Editing a nanobody against a Staphylococcus aureus DUF3895 protein

The target was a DUF3895 domain-containing protein from Staphylococcus aureus.

Target sequence: KPVSIEKNISYQFLSFVEQEFIFQFIQNVNSVSVRQLCEFMIKEVGSLDKRYLTGKPHIYVHVCSYLDFLVTQGKLSYIENLDYIDRIYYIESDIS

Starting nanobody, numbered sequentially along the chain: EVQLVESGGGLVQAGGSLRLSCVASGISLRNKILAWYRQPPGNERDWVATIVGGLTKYADSVKGRFTVSRDNAKNTLYLQMNSLEPEDTATYYCWDVINKIWGQGTLVTVSS

Folding the sequences together gives this model.
Amino acid sequence: KPVSIEKNISYQFLSFVEQEFIFQFIQNVNSVSVRQLCEFMIKEVGSLDKRYLTGKPHIYVHVCSYLDFLVTQGKLSYIENLDYIDRIYYIESDIS
Amino acid sequence: EVQLVESGGGLVQAGGSLRLSCVASGISLRNKILAWYRQPPGNERDWVATIVGGLTKYADSVKGRFTVSRDNAKNTLYLQMNSLEPEDTATYYCWDVINKIWGQGTLVTVSS
């Protein structure tokens, strides 16, 4: 399966409003669950409410992609993967 | 104590305009994620619009007619509603998404 390029840029499927929402959201919390963030985006920003048969939002992988991008930009400091069911990102308290 | 207080609602003829205000106290609205919701009589609250930084997103039913803006100096969120239709009749609420604070709401009635 030819998928390597998609992994690097899948956050591009998120609108600029959605990307800005994520960026602003993480500045107001100490940690973020990606599943919970997806639910906030669906409810509060009108993000696509389409889900796989497992119940996982379609936007989950795109949100992870964007948060991973923010890690490379020095905006987030840590990743924790909870049994591949959900990811938790941690925000450093001294990021200004 | 953090409070959000909406105002500006009232009775307006179809095709008319109203501007709603949501004034915050106890918290700065600068850089906050804020939303407008509305609850039509006898129905659930429906998402109307969200502002994040300088970017806005709208429900399809109001796109092109409603505009959200924020005045940081007045600590106020606005909803400009144009080309109002009877189906826009609802109690409108502002919402601080992160702090989970609702205002008390302001009633908008659009008559035919």
């Amino acid at each position: 399966k030819p998928v390597s390029i998609e992994k690097n840029i899948s956050y591009q499927f998120l609108s600029f409003v959605e990307q800005e929402f994520i960026f602003q959201f993480i500045q107001n919390v100490n940690s973020v669950s990606v599943r919970q963030l997806c639910e906030f985006m669906i409810k509060e920003v009108g993000s696509l409410d389409k889900r796989y048969l497992t119940g996982k939002p379609h936007i989950y992988v795109h949100v992870c992609s964007y948060l991973d991008f923010l890690v490379t930009q020095g905006k987030l400091s840590y990743i924790e993967n909870l049994d591949y069911i959900d990811r938790i990102y941690y925000i450093e308290s001294d990021i200004s | 104590e953090v409070q959000l207080v909406e105002s500006g609602g009232g009775l307006v003829q179809a095709g008319g305009s109203l501007r709603l205000s949501c004034v915050a106290s106890g918290i700065s609205l600068r850089n906050k994620i804020l939303a407008w919701y509305r609850q039509p009589p006898g129905n659930e609250r429906d998402w109307v619009a969200t502002i994040v930084g300088g970017l806005t997103k709208y429900a399809d039913s109001v796109k092109g007619r409603f505009t959200v803006s924020r005045d940081n100096a007045k600590n106020t969120l606005y909803l400009q509603m144009n080309s109002l239709e009877p189906e826009d009749t609802a109690t409108y609420y502002c919402w601080d998404v992160i702090n989970k604070i609702w205002g008390q709401g302001t009633l908008v009635t659009v008559s035919s």

None of these binders was made or tested, so every structure and binding effect here is a prediction.

The first trial was L55→A, in the binder's CDR2, where the leucine lay against F16 and V17 on a target helix. Predicted affinity went down, and the starting design remained the reference, the best design so far. The variant could not be placed reliably on the target. Perhaps, with the rest of the loop as it then stood, the leucine's hydrophobic contact was hard to spare.

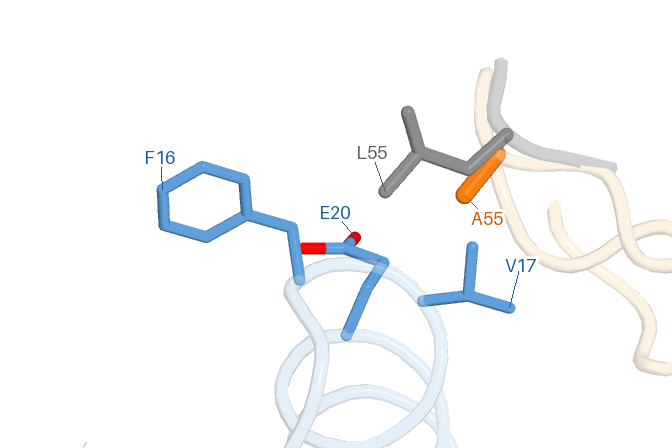
L55→A laid onto the earlier design's pose near target F16, V17 and E20, with the old side chain gray, the new one orange and target residues blue. The close-ups each come from a single predicted structure, whose polar contacts are dashed; a bond that most other predictions lack is treated as absent in the text.

Next door in the binder came T56→I, at a threonine that only grazed the target's V17. With this edit, modelled binding was reduced, and it was dropped. No dependable pose emerged, and so faint an original contact did little to explain the loss.

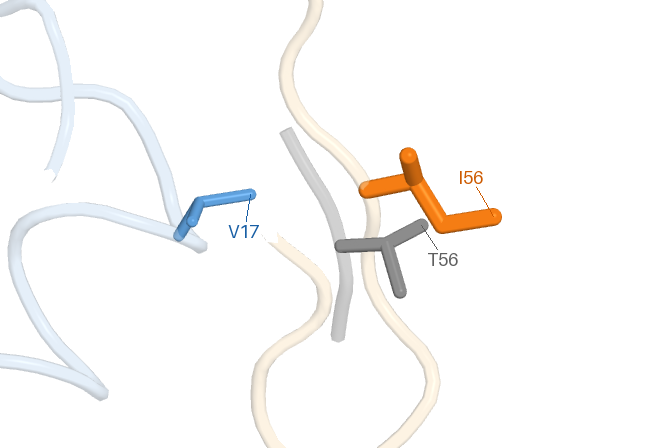
T56→I beside target V17.

The third trial was K57→A, also in CDR2. The lysine rested on the target's V17 and V45 and hydrogen-bonded to the backbone of V45 and G46. The computed verdict was favorable, and this became the reference. Alanine gave up those hydrogen bonds but still touched both valines. A long, charged side chain is costly to immobilize and strip of water, and between two hydrophobic residues that cost may have outweighed its bonds.

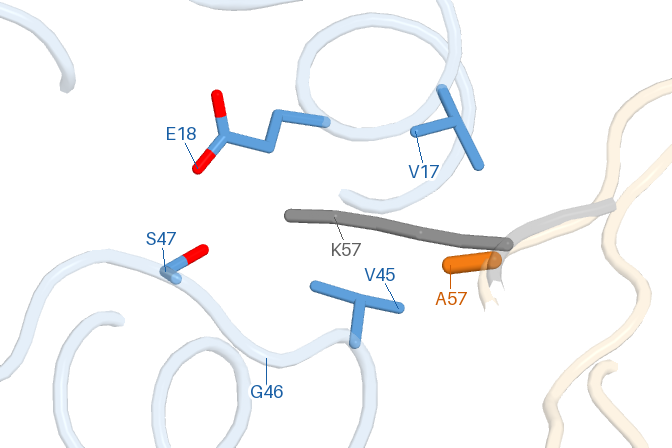
K57→A with target V17, E18, V45, G46 and S47.

Then came T56→S + I98→V. The binder's T56 skimmed target V17, while I98, in CDR3, sat against target F25 and N28. Predicted binding dropped, and neither edit was kept. Both smaller residues retained their partners, and the binder's framework Y37 even added packing against target E44. Each edit removed a methyl group, which might have loosened the fit, but we could not tell which one mattered.

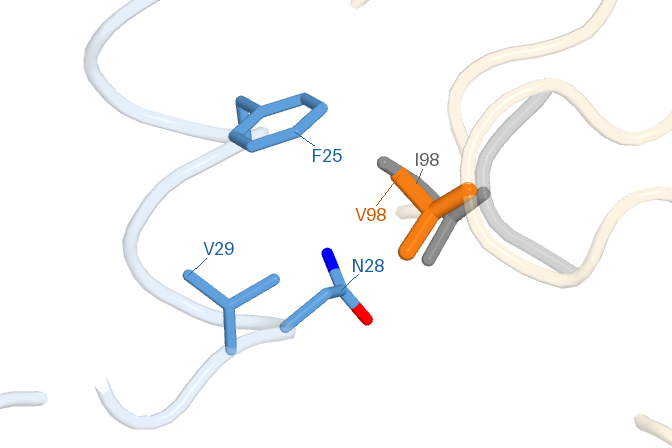
I98→V with target F25, N28 and V29.

The fifth trial was T56→L + A57→Y, enlarging both the binder residue that brushed target V17 and the alanine touching target V17 and V45. The pair was expected to lower affinity sharply and was discarded. There was no trustworthy complex to inspect. A tyrosine ring may have crowded the two valines, although the leucine could have contributed too.

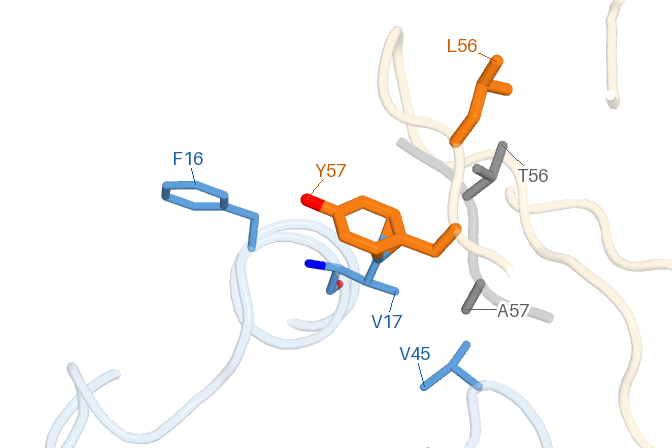
T56→L + A57→Y near target F16, V17 and V45.

A57→I followed on its own, replacing the binder's small contact with target V17 and V45. Computed affinity fell, so alanine stayed. Isoleucine reached the same two valines, and elsewhere the binder gained packing, from Y37 to target K43 and E44 and from V97 to target F40. Here, then, more contacts did not make a better design. The likely reading was that position 57 suited a small side chain, even over a larger hydrophobic one.

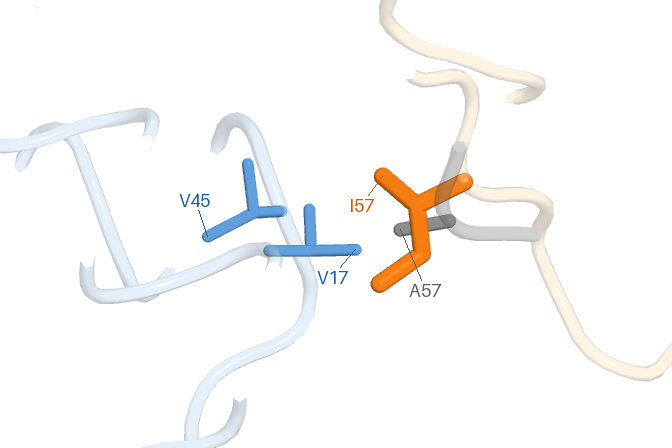
A57→I with target V17 and V45.

The seventh trial was A35→N + V52→M. The binder's A35, in CDR1, was just within reach of target E44, and V52, in CDR2, nestled against target E20, F21 and Q24. Modelled binding was greatly reduced, and the reference stood. The variant found no convincing position on the target. Methionine may have been too long for the valine's place, or asparagine unwelcome beside the glutamate.

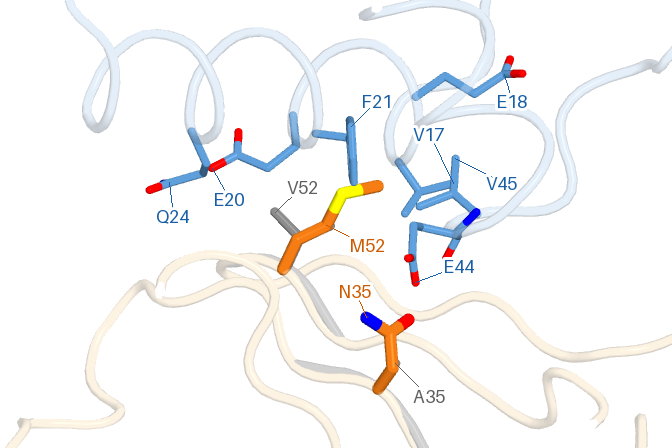
A35→N + V52→M laid onto the earlier design's pose, near target E20, F21, Q24 and E44.

The same binder positions were then changed by A35→V + V52→A, again disturbing a marginal contact with target E44 and the packing on target E20, F21 and Q24. The predicted verdict was strongly unfavorable, and both edits were set aside. Once more the pose was uncertain. Shrinking residue 52 could have left a gap, but the added bulk at 35 was an equally open explanation.

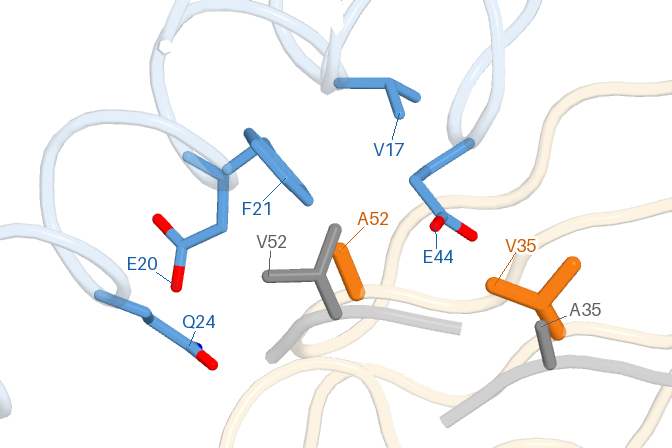
A35→V + V52→A near target E20, F21, Q24 and E44.

The ninth trial, W95→F, turned to a CDR3 tryptophan that hydrogen-bonded to the target's E44. Predicted binding dropped steeply, and tryptophan was retained. Phenylalanine hardly reached E44, although the binder's Y37 gained some packing there. Tryptophan has a ring NH to donate to a carboxylate and phenylalanine has none, so the lost bond, perhaps along with the smaller ring, probably accounted for the damage.

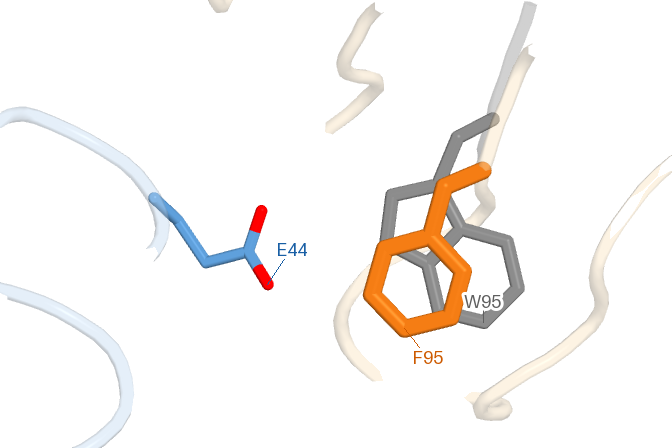
W95→F beside target E44.

Two residues along was V97→T, where the binder's valine leaned on target F21 and E44. This edit was expected to leave affinity about intact, and the reference did not change. Threonine lost F21, touched F40 and E44, and hydrogen-bonded to E44. Meanwhile the binder's Y37 lost its bond to the backbone of target K43, and its W47 picked up packing on that lysine. The gains and losses seemed to cancel.

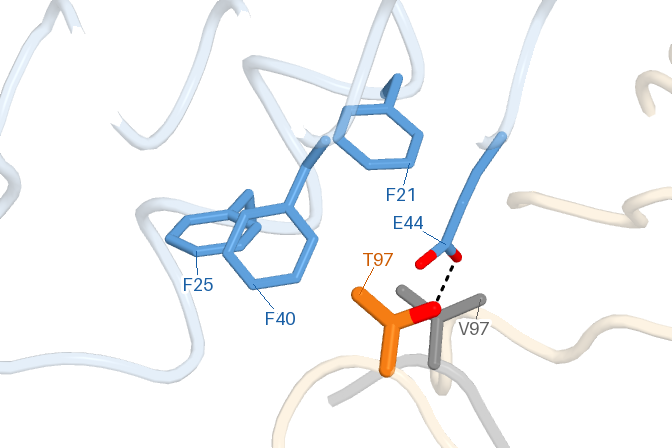
V97→T with target F21, F25, F40 and E44.

The eleventh trial, V52→H + W95→H, replaced the binder's valine against target E20, F21 and Q24 and its hydrogen-bond donor to target E44. Computed affinity fell a long way, and neither histidine was adopted. No reliable pose was obtained. Histidine can donate a hydrogen bond, but it may have lacked the reach at 95, and at 52 its polar ring may have fitted poorly. Either could have been enough.

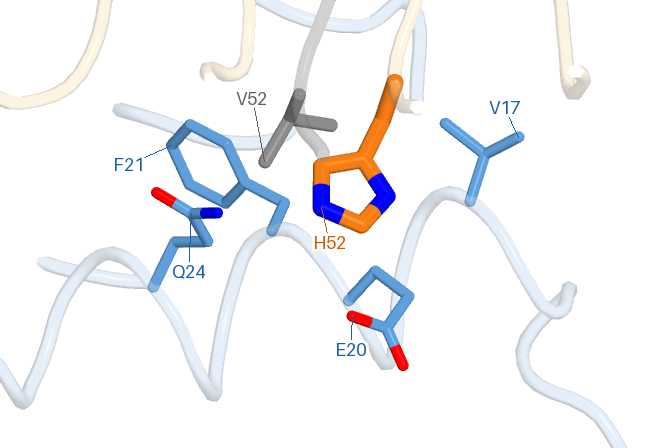
V52→H near target V17, E20, F21 and Q24.

Then came G53→N + L55→A in CDR2. The binder's glycine scarcely touched target E20, and the leucine in this reference lay across target F16, V17 and E20. Modelled binding was enhanced, and the pair joined K57→A in a new reference. Asparagine hydrogen-bonded to E20, as its amide is well suited to do, while alanine kept contact with F16 and V17.

Recall that L55→A alone had lowered predicted binding in the first trial. The new bond may have paid for the smaller side chain, or alanine at 57 may have changed what the loop needed. Since G53→N was never tried alone, the credit belonged to the pair.

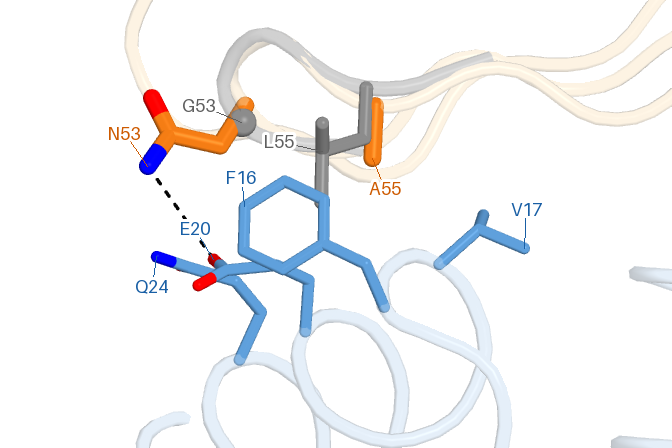
G53→N + L55→A with target F16, V17, E20 and Q24.

The thirteenth trial was V52→S, a single edit at the binder valine that fitted against target E20, F21 and Q24. The computed verdict was heavily unfavorable, so valine stayed. The variant could not be positioned with any assurance. This time the loss could be assigned to position 52, where a small, polar serine presumably failed to replace the hydrophobic surface offered to F21.

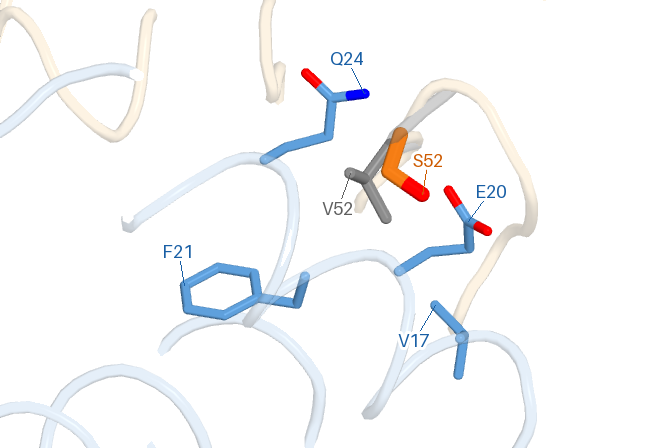
V52→S laid onto the earlier design's pose, near target V17, E20, F21 and Q24.

T56→F returned to the binder threonine at the fringe of target V17. Predicted binding stayed about level, and the edit was not carried forward. The ring, too, only brushed V17, so it apparently added little to the interface. Its tolerance also meant that bulk alone could not explain the earlier loss with isoleucine, which the contacts left unresolved.

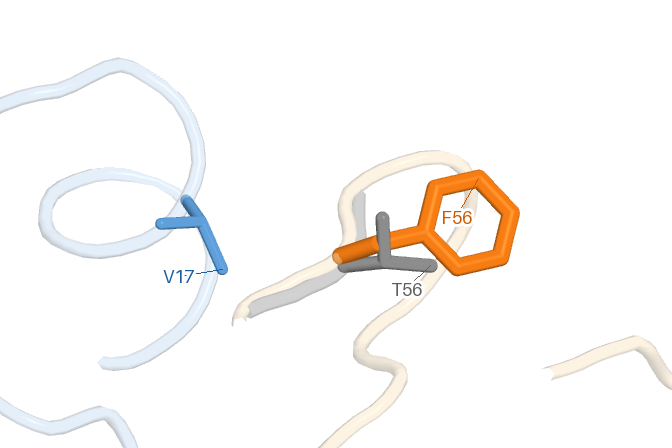
T56→F beside target V17.

The fifteenth trial was V97→L + I98→L in CDR3, where the valine touched target F21 and E44 and the isoleucine target F25 and N28. The pair was expected to leave affinity essentially unchanged, and we stayed with the reference. L97 extended its contacts to F25 and F40, and L98 kept the isoleucine's partners. The binder also gained a hydrogen bond from its N31 backbone to target Q24, and packing from Y37 to target K43 and E44. Those additions brought no clear benefit, possibly because one edit offset the other.

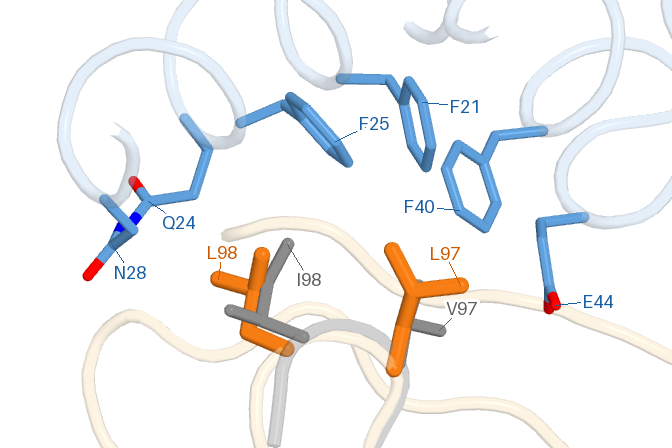
V97→L + I98→L with target F21, Q24, F25, N28, F40 and E44.

Next was V52→E, again at the binder's contact with target E20, F21 and Q24. Predicted affinity plunged, and the edit was rejected. No credible pose was found. Glutamate would have brought a negative charge close to the target's own E20 and removed a compact hydrophobic partner from F21. Taken with serine, it suggested that this site wanted valine's shape and nonpolar character.

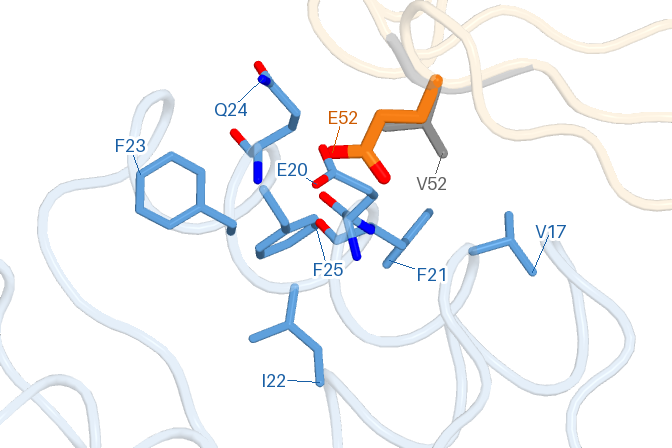
V52→E laid onto the earlier design's pose, near target V17, E20, F21 and Q24.

The seventeenth trial combined A57→N + V97→L, changing the binder's alanine against target V17 and V45 and its valine against target F21 and E44. Modelled binding was much reduced, and the reference held. The complex was too uncertain to read. Leucine at 97 had been tolerated alongside I98→L, so suspicion fell on asparagine, a larger, polar residue between two valines, though this trial did not isolate it.

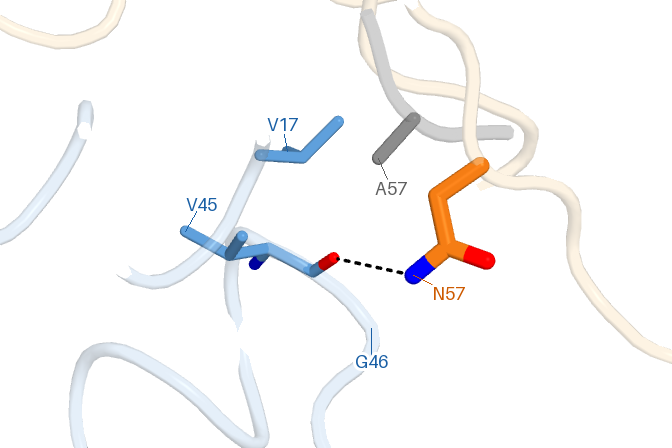
A57→N with target V17, V45 and G46.

Then came V97→F, alone, at the same binder contact with target F21 and E44. The computed verdict was favorable, and this variant became the reference. Phenylalanine touched F21, F25, F40 and E44, while the binder's neighboring I98 lost its contact with F25. Leucine had reached those same four residues without a net gain in its paired trial, so the advantage plausibly lay in how a broad aromatic ring fitted among three target phenylalanines.

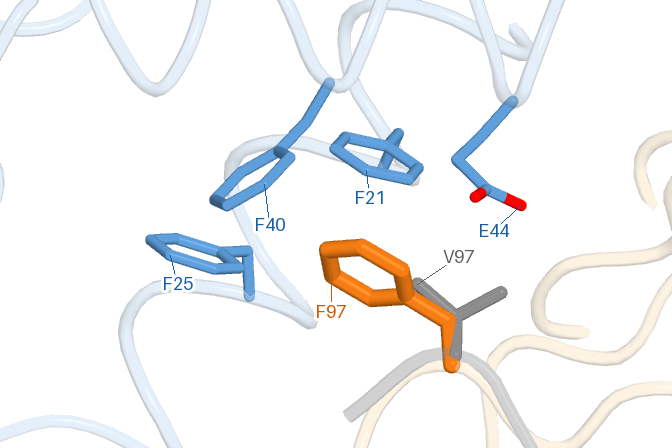
V97→F with target F21, F25, F40 and E44.

That was the best design overall, carrying G53→N + L55→A + K57→A + V97→F. Its predicted binding was far better than that of the starting nanobody, although the modelled interface was only moderately confident.

Final sequence: EVQLVESGGGLVQAGGSLRLSCVASGISLRNKILAWYRQPPGNERDWVATIVNGATAYADSVKGRFTVSRDNAKNTLYLQMNSLEPEDTATYYCWDFINKIWGQGTLVTVSS

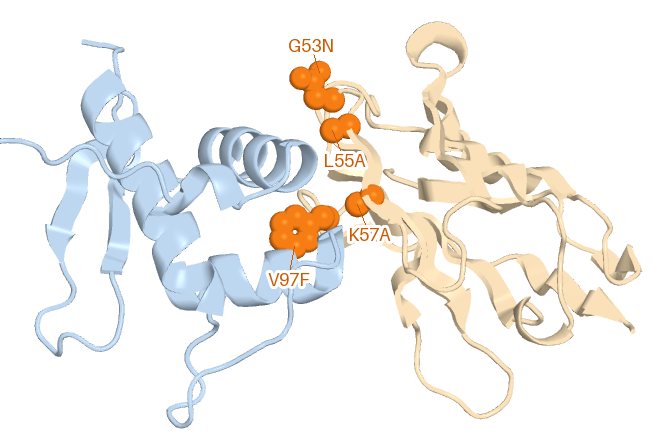
The whole final complex, with the target pale blue, the binder pale orange and side chains that differ from the start as orange spheres.

So what did this target want? The predictions favored hydrophobic packing on its helical face, together with well-placed hydrogen bonds to two glutamates. Among target F21, F25 and F40, they favored an aromatic ring at binder position 97, with I98 alongside on target N28. Against target E20, F21 and Q24 they favored valine at 52, since every variant that replaced it fared far worse. Target E44 was best served by tryptophan at 95. The binder's Y37, W47 and T50 also hydrogen-bonded to that glutamate's side chain or backbone, and its I33 covered target F21, Q24 and F25, though no trial probed those four residues.

In CDR2, the predictions favored a small alanine at 57 against target V17 and V45, and an asparagine at 53 bonding to target E20, paired with alanine at 55. Nothing tried at 35 or 56 produced a gain. They argued against polar or charged replacements at 52, larger side chains at 57, giving up the tryptophan donor at 95, and assuming that extra contacts alone would improve binding.